# Substitutions in a minibinder against an MmcQ/YjbR family protein

The target is an MmcQ/YjbR family DNA-binding protein from Bacteroidota.

Target sequence: MTQDEAISYCESLPQSEASFPFDETTLVFKVANKLFAIFGINGENRMTLKFDPDELEQLKESEACITRTRYLSARHWASVTINELDNTHTGFAWINDSYNLVILTLPKKIQSNYPLLS

Starting binder sequence: LEELARAEGLPPPFALFILEMAFEAEERGLPPAETVLADFDEETREALKRLYPIYRRRRRAAQQ

Structure prediction before any mutation:
């Protein structure tokens, strides 16, 4: 997986909104006005995603590509070094998980406007 | 407001972006405004909570 492929995938997701809120090097994706993906595009080759906390605990031990992030809850958020992914399928699956986890934080009556990714 | 964000240890552009997300959530009622800050670690969340009343007041004044 390349960073450009990950960015393009995030852009393709339903009701995804992209912006550069800080500067020209930090690309942020939101759905329902909540963060689901953050890319540092100035040489970092990383993406920051939301994870299930039990799964993230296991991934931090087993996956070299998973690193800690700043300001976000370390229990739910981590950075992925994209060029250290063993498998591109895993990278797309983690983006899907992040998007879905964000949707699941919404009130149920609102969730119907944002179908979960399969 | 930028000076206050720096005093809290937050980069001002980061703080302003998150405070605007919280403001939009409060104004629209979607997502619930409390969920916006839940994504952040405790130190960051508490800093943003201290800044938000100031941001909200300025933001509403600017709407007039």
């Amino acid at each position: 997986m390349t960073q450009d492929e990950a960015i393009s995938y995030c852009e393709s997701l339903p009701q995804s909104e992209a912006s550069f809120p800080f500067d020209e090097t930090t690309l942020v994706f939101k759905v329902a006005n909540k963060l689901f993906a953050i890319f540092g595009i100035n040489g970092e080759n990383r993406m920051t995603l939301k994870f299930d906390p039990d799964e993230l605990e296991q991934l931090k031990e087993s996956e070299a590509c998973i690193t800690r992030t700043r300001y976000l809850s370390a229990r739910h958020w981590a950075s992925v070094t994209i060029n250290e992914l063993d498998n591109t399928h895993t990278g797309f699956a983690w983006i899907n998980d992040s998007y879905n986890l964000v949707i699941l934080t919404l009130p149920k009556k609102i969730q119907s406007n944002y179908p979960l990714l399969s | 407001l930028e000076e206050l964000a720096r005093a809290e240890g937050l980069p001002p552009p980061f703080a302003l972006f998150i405070l605007e997300m919280a403001f939009e959530a409060e104004e629209r009622g979607l997502p619930p405004a409390e969920t916006v800050l839940a994504d952040f670690d405790e130190e960051t969340r508490e800093a943003l909570k201290r800044l938000y009343p100031i941001y909200r007041r300025r933001r509403r004044a600017a709407q007039q």

All structures and outcomes here are computed, so prediction rather than experiment decides how each design ranks.

Trial 1. Changing the binder's aspartate 39 to glutamine and threonine 44 to tryptophan gives a design that ranks far worse than the start. Originally, Asp39 in helix 3 forms salt bridges with the target's Lys34 and Lys50, and Thr44 in helix 4 rests against the target's Tyr71. The variant cannot be placed reliably on the target. Lost charge, added bulk or both could be responsible, and the starting design remains the incumbent.

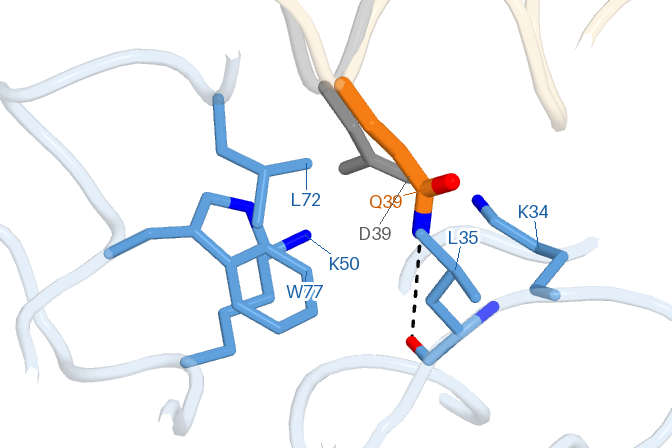
Aspartate 39 to glutamine, with the old side chain in gray, the new one in orange, and target residues including Lys34, Lys50 and Trp77 in blue. Only one of the repeated predictions is pictured each time, with dashes for its possible hydrogen bonds; the text goes by what most predictions agree on, which may be fewer bonds.

Trial 2. Methionine 21 to phenylalanine, with proline 31 to valine, ranks worse. In helix 2, Phe21 keeps methionine's contacts with the target's Lys30, Asn33 and Leu35 but loses Lys34. In the following loop, Pro31 lies against the target's Asn33 and Lys34, whereas Val31 only grazes Leu106. A new salt bridge from binder Glu24 to target Lys30 apparently does not make up for the lost packing.

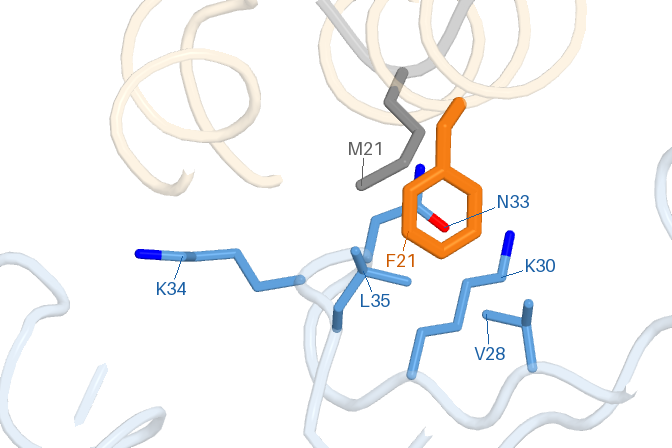
Methionine 21 to phenylalanine, beside the target's Lys30, Asn33, Lys34 and Leu35.

Trial 3. Threonine 44 to valine leaves the ranking about the same. Both side chains meet the target's Tyr71, and their similar branched shapes suggest that the hydroxyl contributes little. The incumbent keeps threonine.

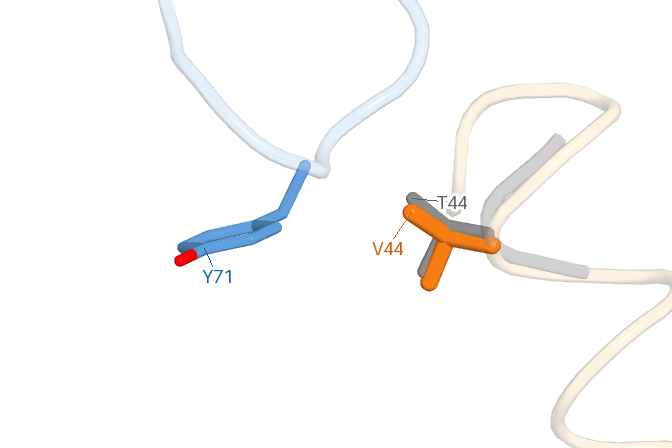
Threonine 44 to valine, beside the target's Tyr71.

Trial 4. Phenylalanine 14 to leucine is expected to make little difference. From helix 2, either residue reaches the target's Phe22 and Tyr71, so an aliphatic side chain seems to serve these rings as well as an aromatic one. Phe14 stays.

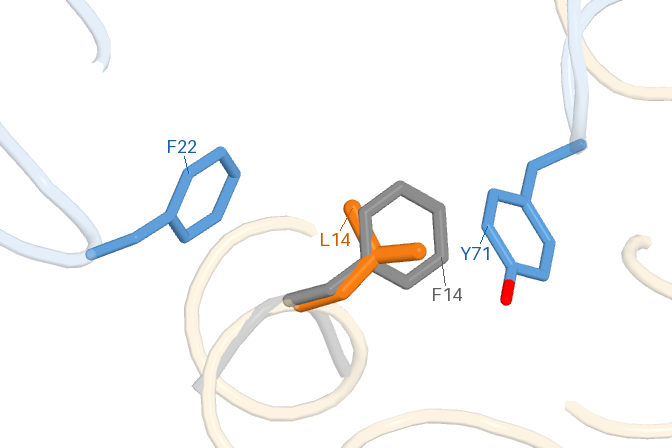
Phenylalanine 14 to leucine, with the target's Phe22 and Tyr71.

Trial 5. Together, leucine 10 to arginine and phenylalanine 17 to methionine are expected to hurt. Loop residue Leu10 leans on the target's Tyr71, but Arg10 finds no lasting partner, and binder Pro11 also loses that ring. In helix 2, Met17 retains the target's Pro21, Val28 and Leu35 but gives up Phe22. Poorer coverage of the two rings may explain the result, though neither substitution is tested alone.

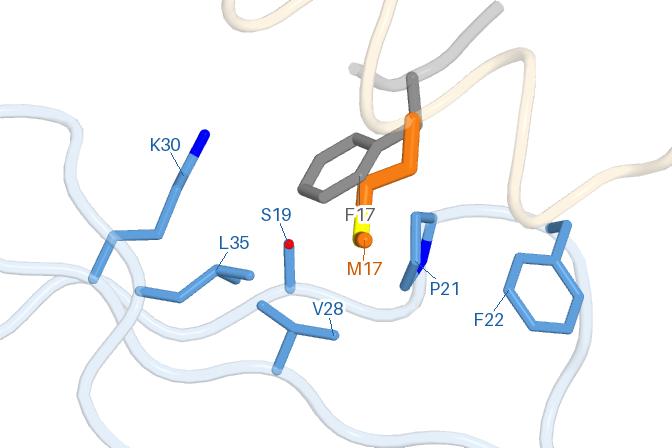
Phenylalanine 17 to methionine, among the target's Pro21, Phe22, Val28 and Leu35.

Trial 6. With proline 13 to lysine and threonine 35 to asparagine, the design ranks better and becomes the incumbent. Position 13 still touches the target's Phe22, and position 35 in helix 3 keeps its backbone hydrogen bond to the target's Lys34. Packing shifts elsewhere, with binder Phe17 reaching target Lys30 and binder Pro31 leaving target Lys34. These exchanges do not clearly explain the gain.

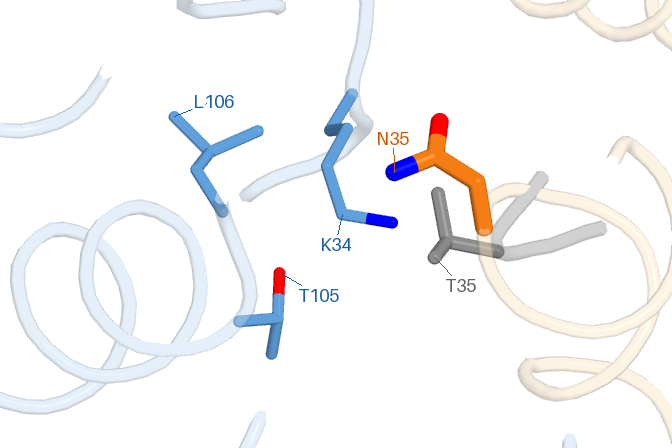
Threonine 35 to asparagine, near the target's Lys34, Thr105 and Leu106.

Trial 7. Aspartate 39 to asparagine ranks worse. Asn39 preserves the backbone hydrogen bond with the target's Ser73 and the packing against Trp77, even adding a hydrogen bond to that tryptophan, but the salt bridges to Lys34 and Lys50 disappear. Because the amide is nearly the same size as the carboxylate, this single substitution points to negative charge as the useful property. Asp39 is retained.

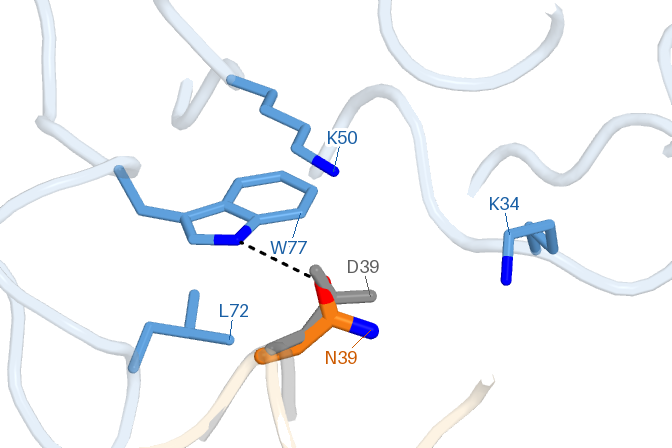
Aspartate 39 to asparagine, with the target's Lys34, Lys50, Leu72 and Trp77.

Trial 8. Glutamate 24 to glutamine, paired with proline 31 to threonine, is expected to help. Position 24 in helix 2 only brushes the target's Asn33, before and after. Pro31 has no steady partner in the incumbent, whereas Thr31 settles against the target's Leu106. Binder Asn35 also gains a hydrogen bond to the backbone of target Thr105. A better seated loop is a plausible cause, although the two substitutions cannot be separated. Both are carried forward.

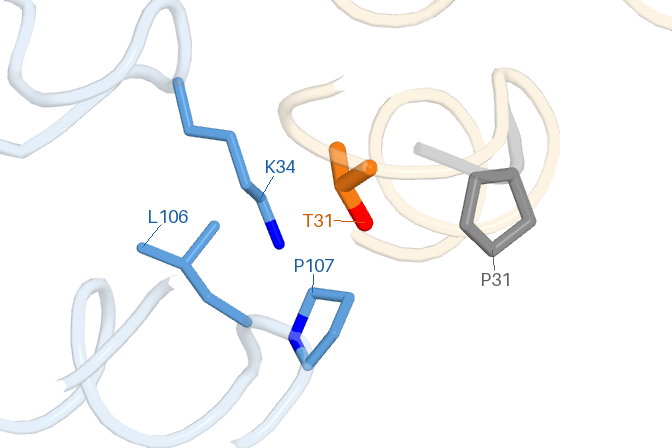
Proline 31 to threonine, with the old binder laid onto the new pose, near the target's Lys34, Leu106 and Pro107.

Trial 9. The combination of alanine 25 to histidine and aspartate 41 to valine ranks worse. Ala25 in helix 2 hardly reaches the target, while His25 hydrogen bonds to the backbone of the target's Ala32 and Asn33 and presses against Lys34. Loop residue Val41 keeps aspartate's backbone hydrogen bond and packing with the target's Tyr71. However, binder Asp39 loses its salt bridge to target Lys34, which may outweigh the added contacts.

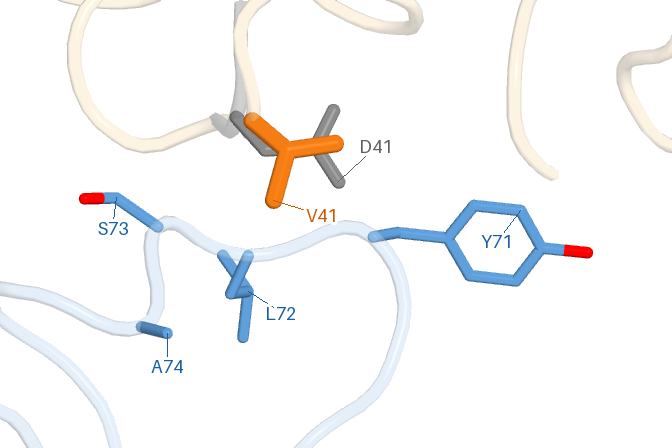
Aspartate 41 to valine, beside the target's Tyr71, Leu72, Ser73 and Ala74.

Trial 10. Changing alanine 25 to leucine and aspartate 41 to phenylalanine is expected to hurt greatly. In the incumbent, these positions lie by the target's Asn33 and Tyr71, respectively. No dependable arrangement emerges for the variant, so crowding by the larger side chains is only a conjecture.

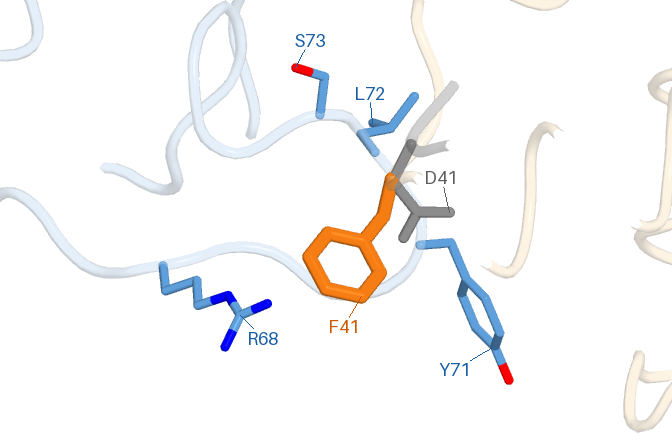
Aspartate 41 to phenylalanine, with the target's Arg68, Tyr71, Leu72 and Ser73.

Trial 11. Leucine 1 to methionine ranks better and enters the incumbent. Neither residue at the binder's amino terminus makes a sustained contact with the target, so the contacts offer no explanation.

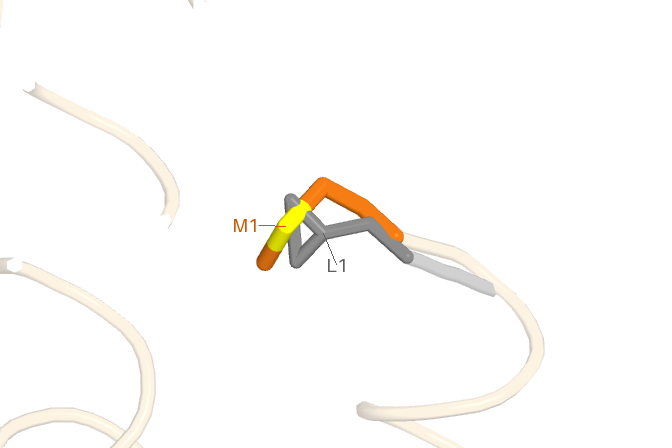
Leucine 1 to methionine, with no target residue close enough to be drawn.

Trial 12. On changing aspartate 39 to proline, the design ranks worse. The backbone hydrogen bond with the target's Ser73 and the packing against Trp77 survive, but the salt bridges to Lys34 and Lys50 are lost. Proline and asparagine differ greatly in shape yet share this loss, which strengthens the inference that charge matters here.

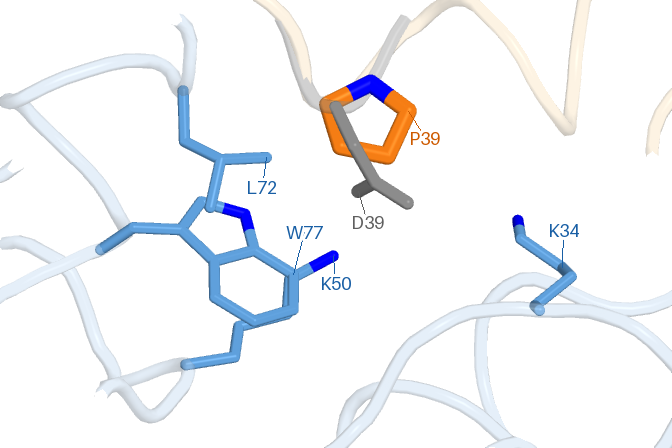
Aspartate 39 to proline, near the target's Lys34, Lys50 and Trp77.

Trial 13. Phenylalanine 14 to histidine, with phenylalanine 40 to arginine, ranks far worse. His14 still meets the target's Phe22, and loop residue Arg40 still meets the target's Leu72, but both lose the contact that phenylalanine makes with Tyr71. Leucine at position 14 keeps that contact and is tolerated in trial 4. The target's tyrosine therefore seems to favor nonpolar neighbors, though each substitution's share of the penalty is unknown.

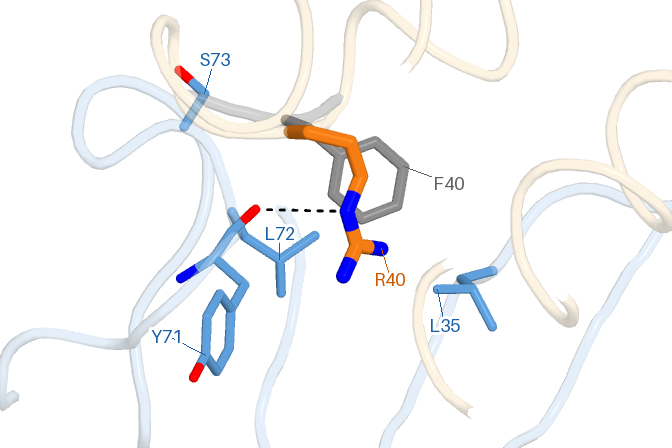
Phenylalanine 40 to arginine, among the target's Leu35, Tyr71, Leu72 and Ser73.

Trial 14. Leucine 30 to lysine ranks about level with the incumbent and is not adopted. This loop position trades the target's Ala32 for Ile110, while binder Thr31 shifts from target Leu106 to Pro107. The loop appears to have alternative arrangements of similar value.

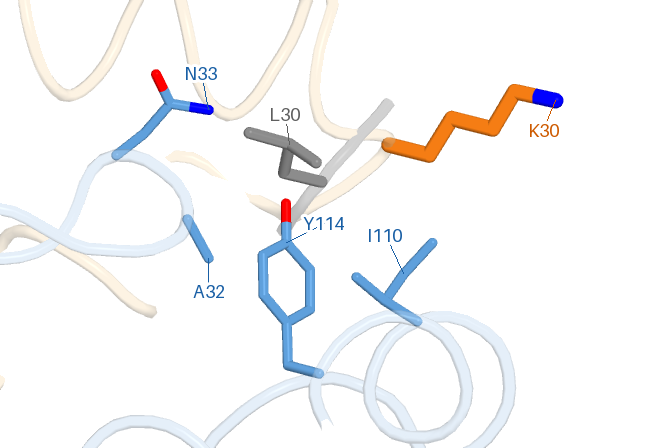
Leucine 30 to lysine, near the target's Ala32, Asn33, Ile110 and Tyr114.

Trial 15. A design carrying alanine 25 to arginine and aspartate 41 to alanine ranks far worse. Arg25 adds a hydrogen bond to the backbone of the target's Ala32 and lies along Asn33 and Lys34. Ala41 keeps the backbone hydrogen bond with the target's Tyr71 but no longer packs against it, and neither does binder Phe40. Uncovering the tyrosine may contribute, but so may bulk at position 25, which this design shares with those of trials 9 and 10.

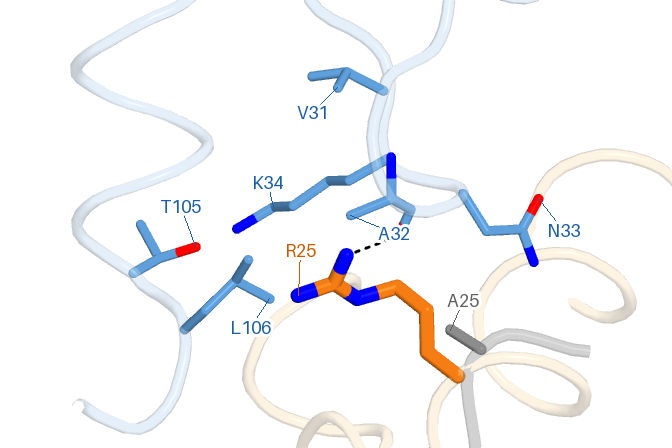
Alanine 25 to arginine, with target residues including Ala32, Asn33 and Lys34.

Trial 16. Arginine 28 to histidine and threonine 31 to phenylalanine are together expected to hurt. In helix 2, His28 loses arginine's glancing contacts with the target's Glu17 and Asn33. Phe31 keeps the target's Leu106 and adds Lys34 and Pro107, while binder Leu30 leaves target Ala32. The ring may unsettle the loop, but the contacts do not establish which substitution is costly.

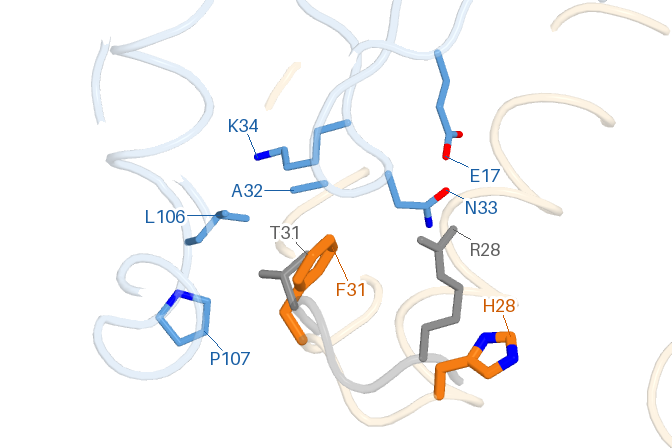
Threonine 31 to phenylalanine and arginine 28 to histidine, near the target's Glu17, Asn33, Lys34, Leu106 and Pro107.

The best design overall is the incumbent from trial 11, which ranks far better than the start and has a confidently predicted interface. It carries leucine 1 to methionine, proline 13 to lysine, glutamate 24 to glutamine, proline 31 to threonine and threonine 35 to asparagine.

Final binder sequence: MEELARAEGLPPKFALFILEMAFQAEERGLTPAENVLADFDEETREALKRLYPIYRRRRRAAQQ

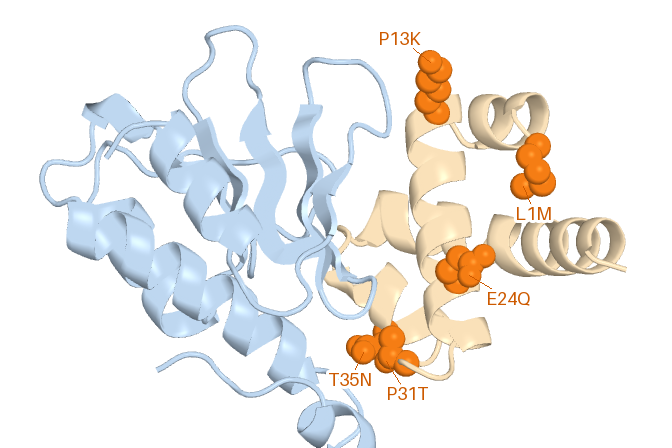
The whole final complex, with the target in pale blue, the binder in pale orange and the side chains that differ from the start as orange spheres.

The predictions favor a binder with a negative charge at position 39, where aspartate pairs with the target's Lys34 and Lys50. They also favor hydrophobic side chains at binder positions 14, 17, 21 and 40, covering the target's Phe22, Val28, Leu35, Tyr71 and Leu72. Phenylalanine or leucine serves at 14, and threonine or valine at 44, while the best design keeps Phe17, Met21, Phe40 and Asp41. Backbone hydrogen bonds from binder positions 39 and 41 hold the target's loop at Ser73 and Tyr71. The binder's Lys13, Thr31 and Asn35 meet the target's Phe22, Leu106 and Thr105, respectively, though each is supported only as part of a pair of substitutions.

The predictions disfavor neutralizing binder position 39, making 14 and 40 polar together, and enlarging Ala25 while replacing Asp41. Extra contacts from large side chains at 25 or 31 are no assurance of a better rank, and preserving the salt bridges and the packing around the target's Tyr71 appears to matter more.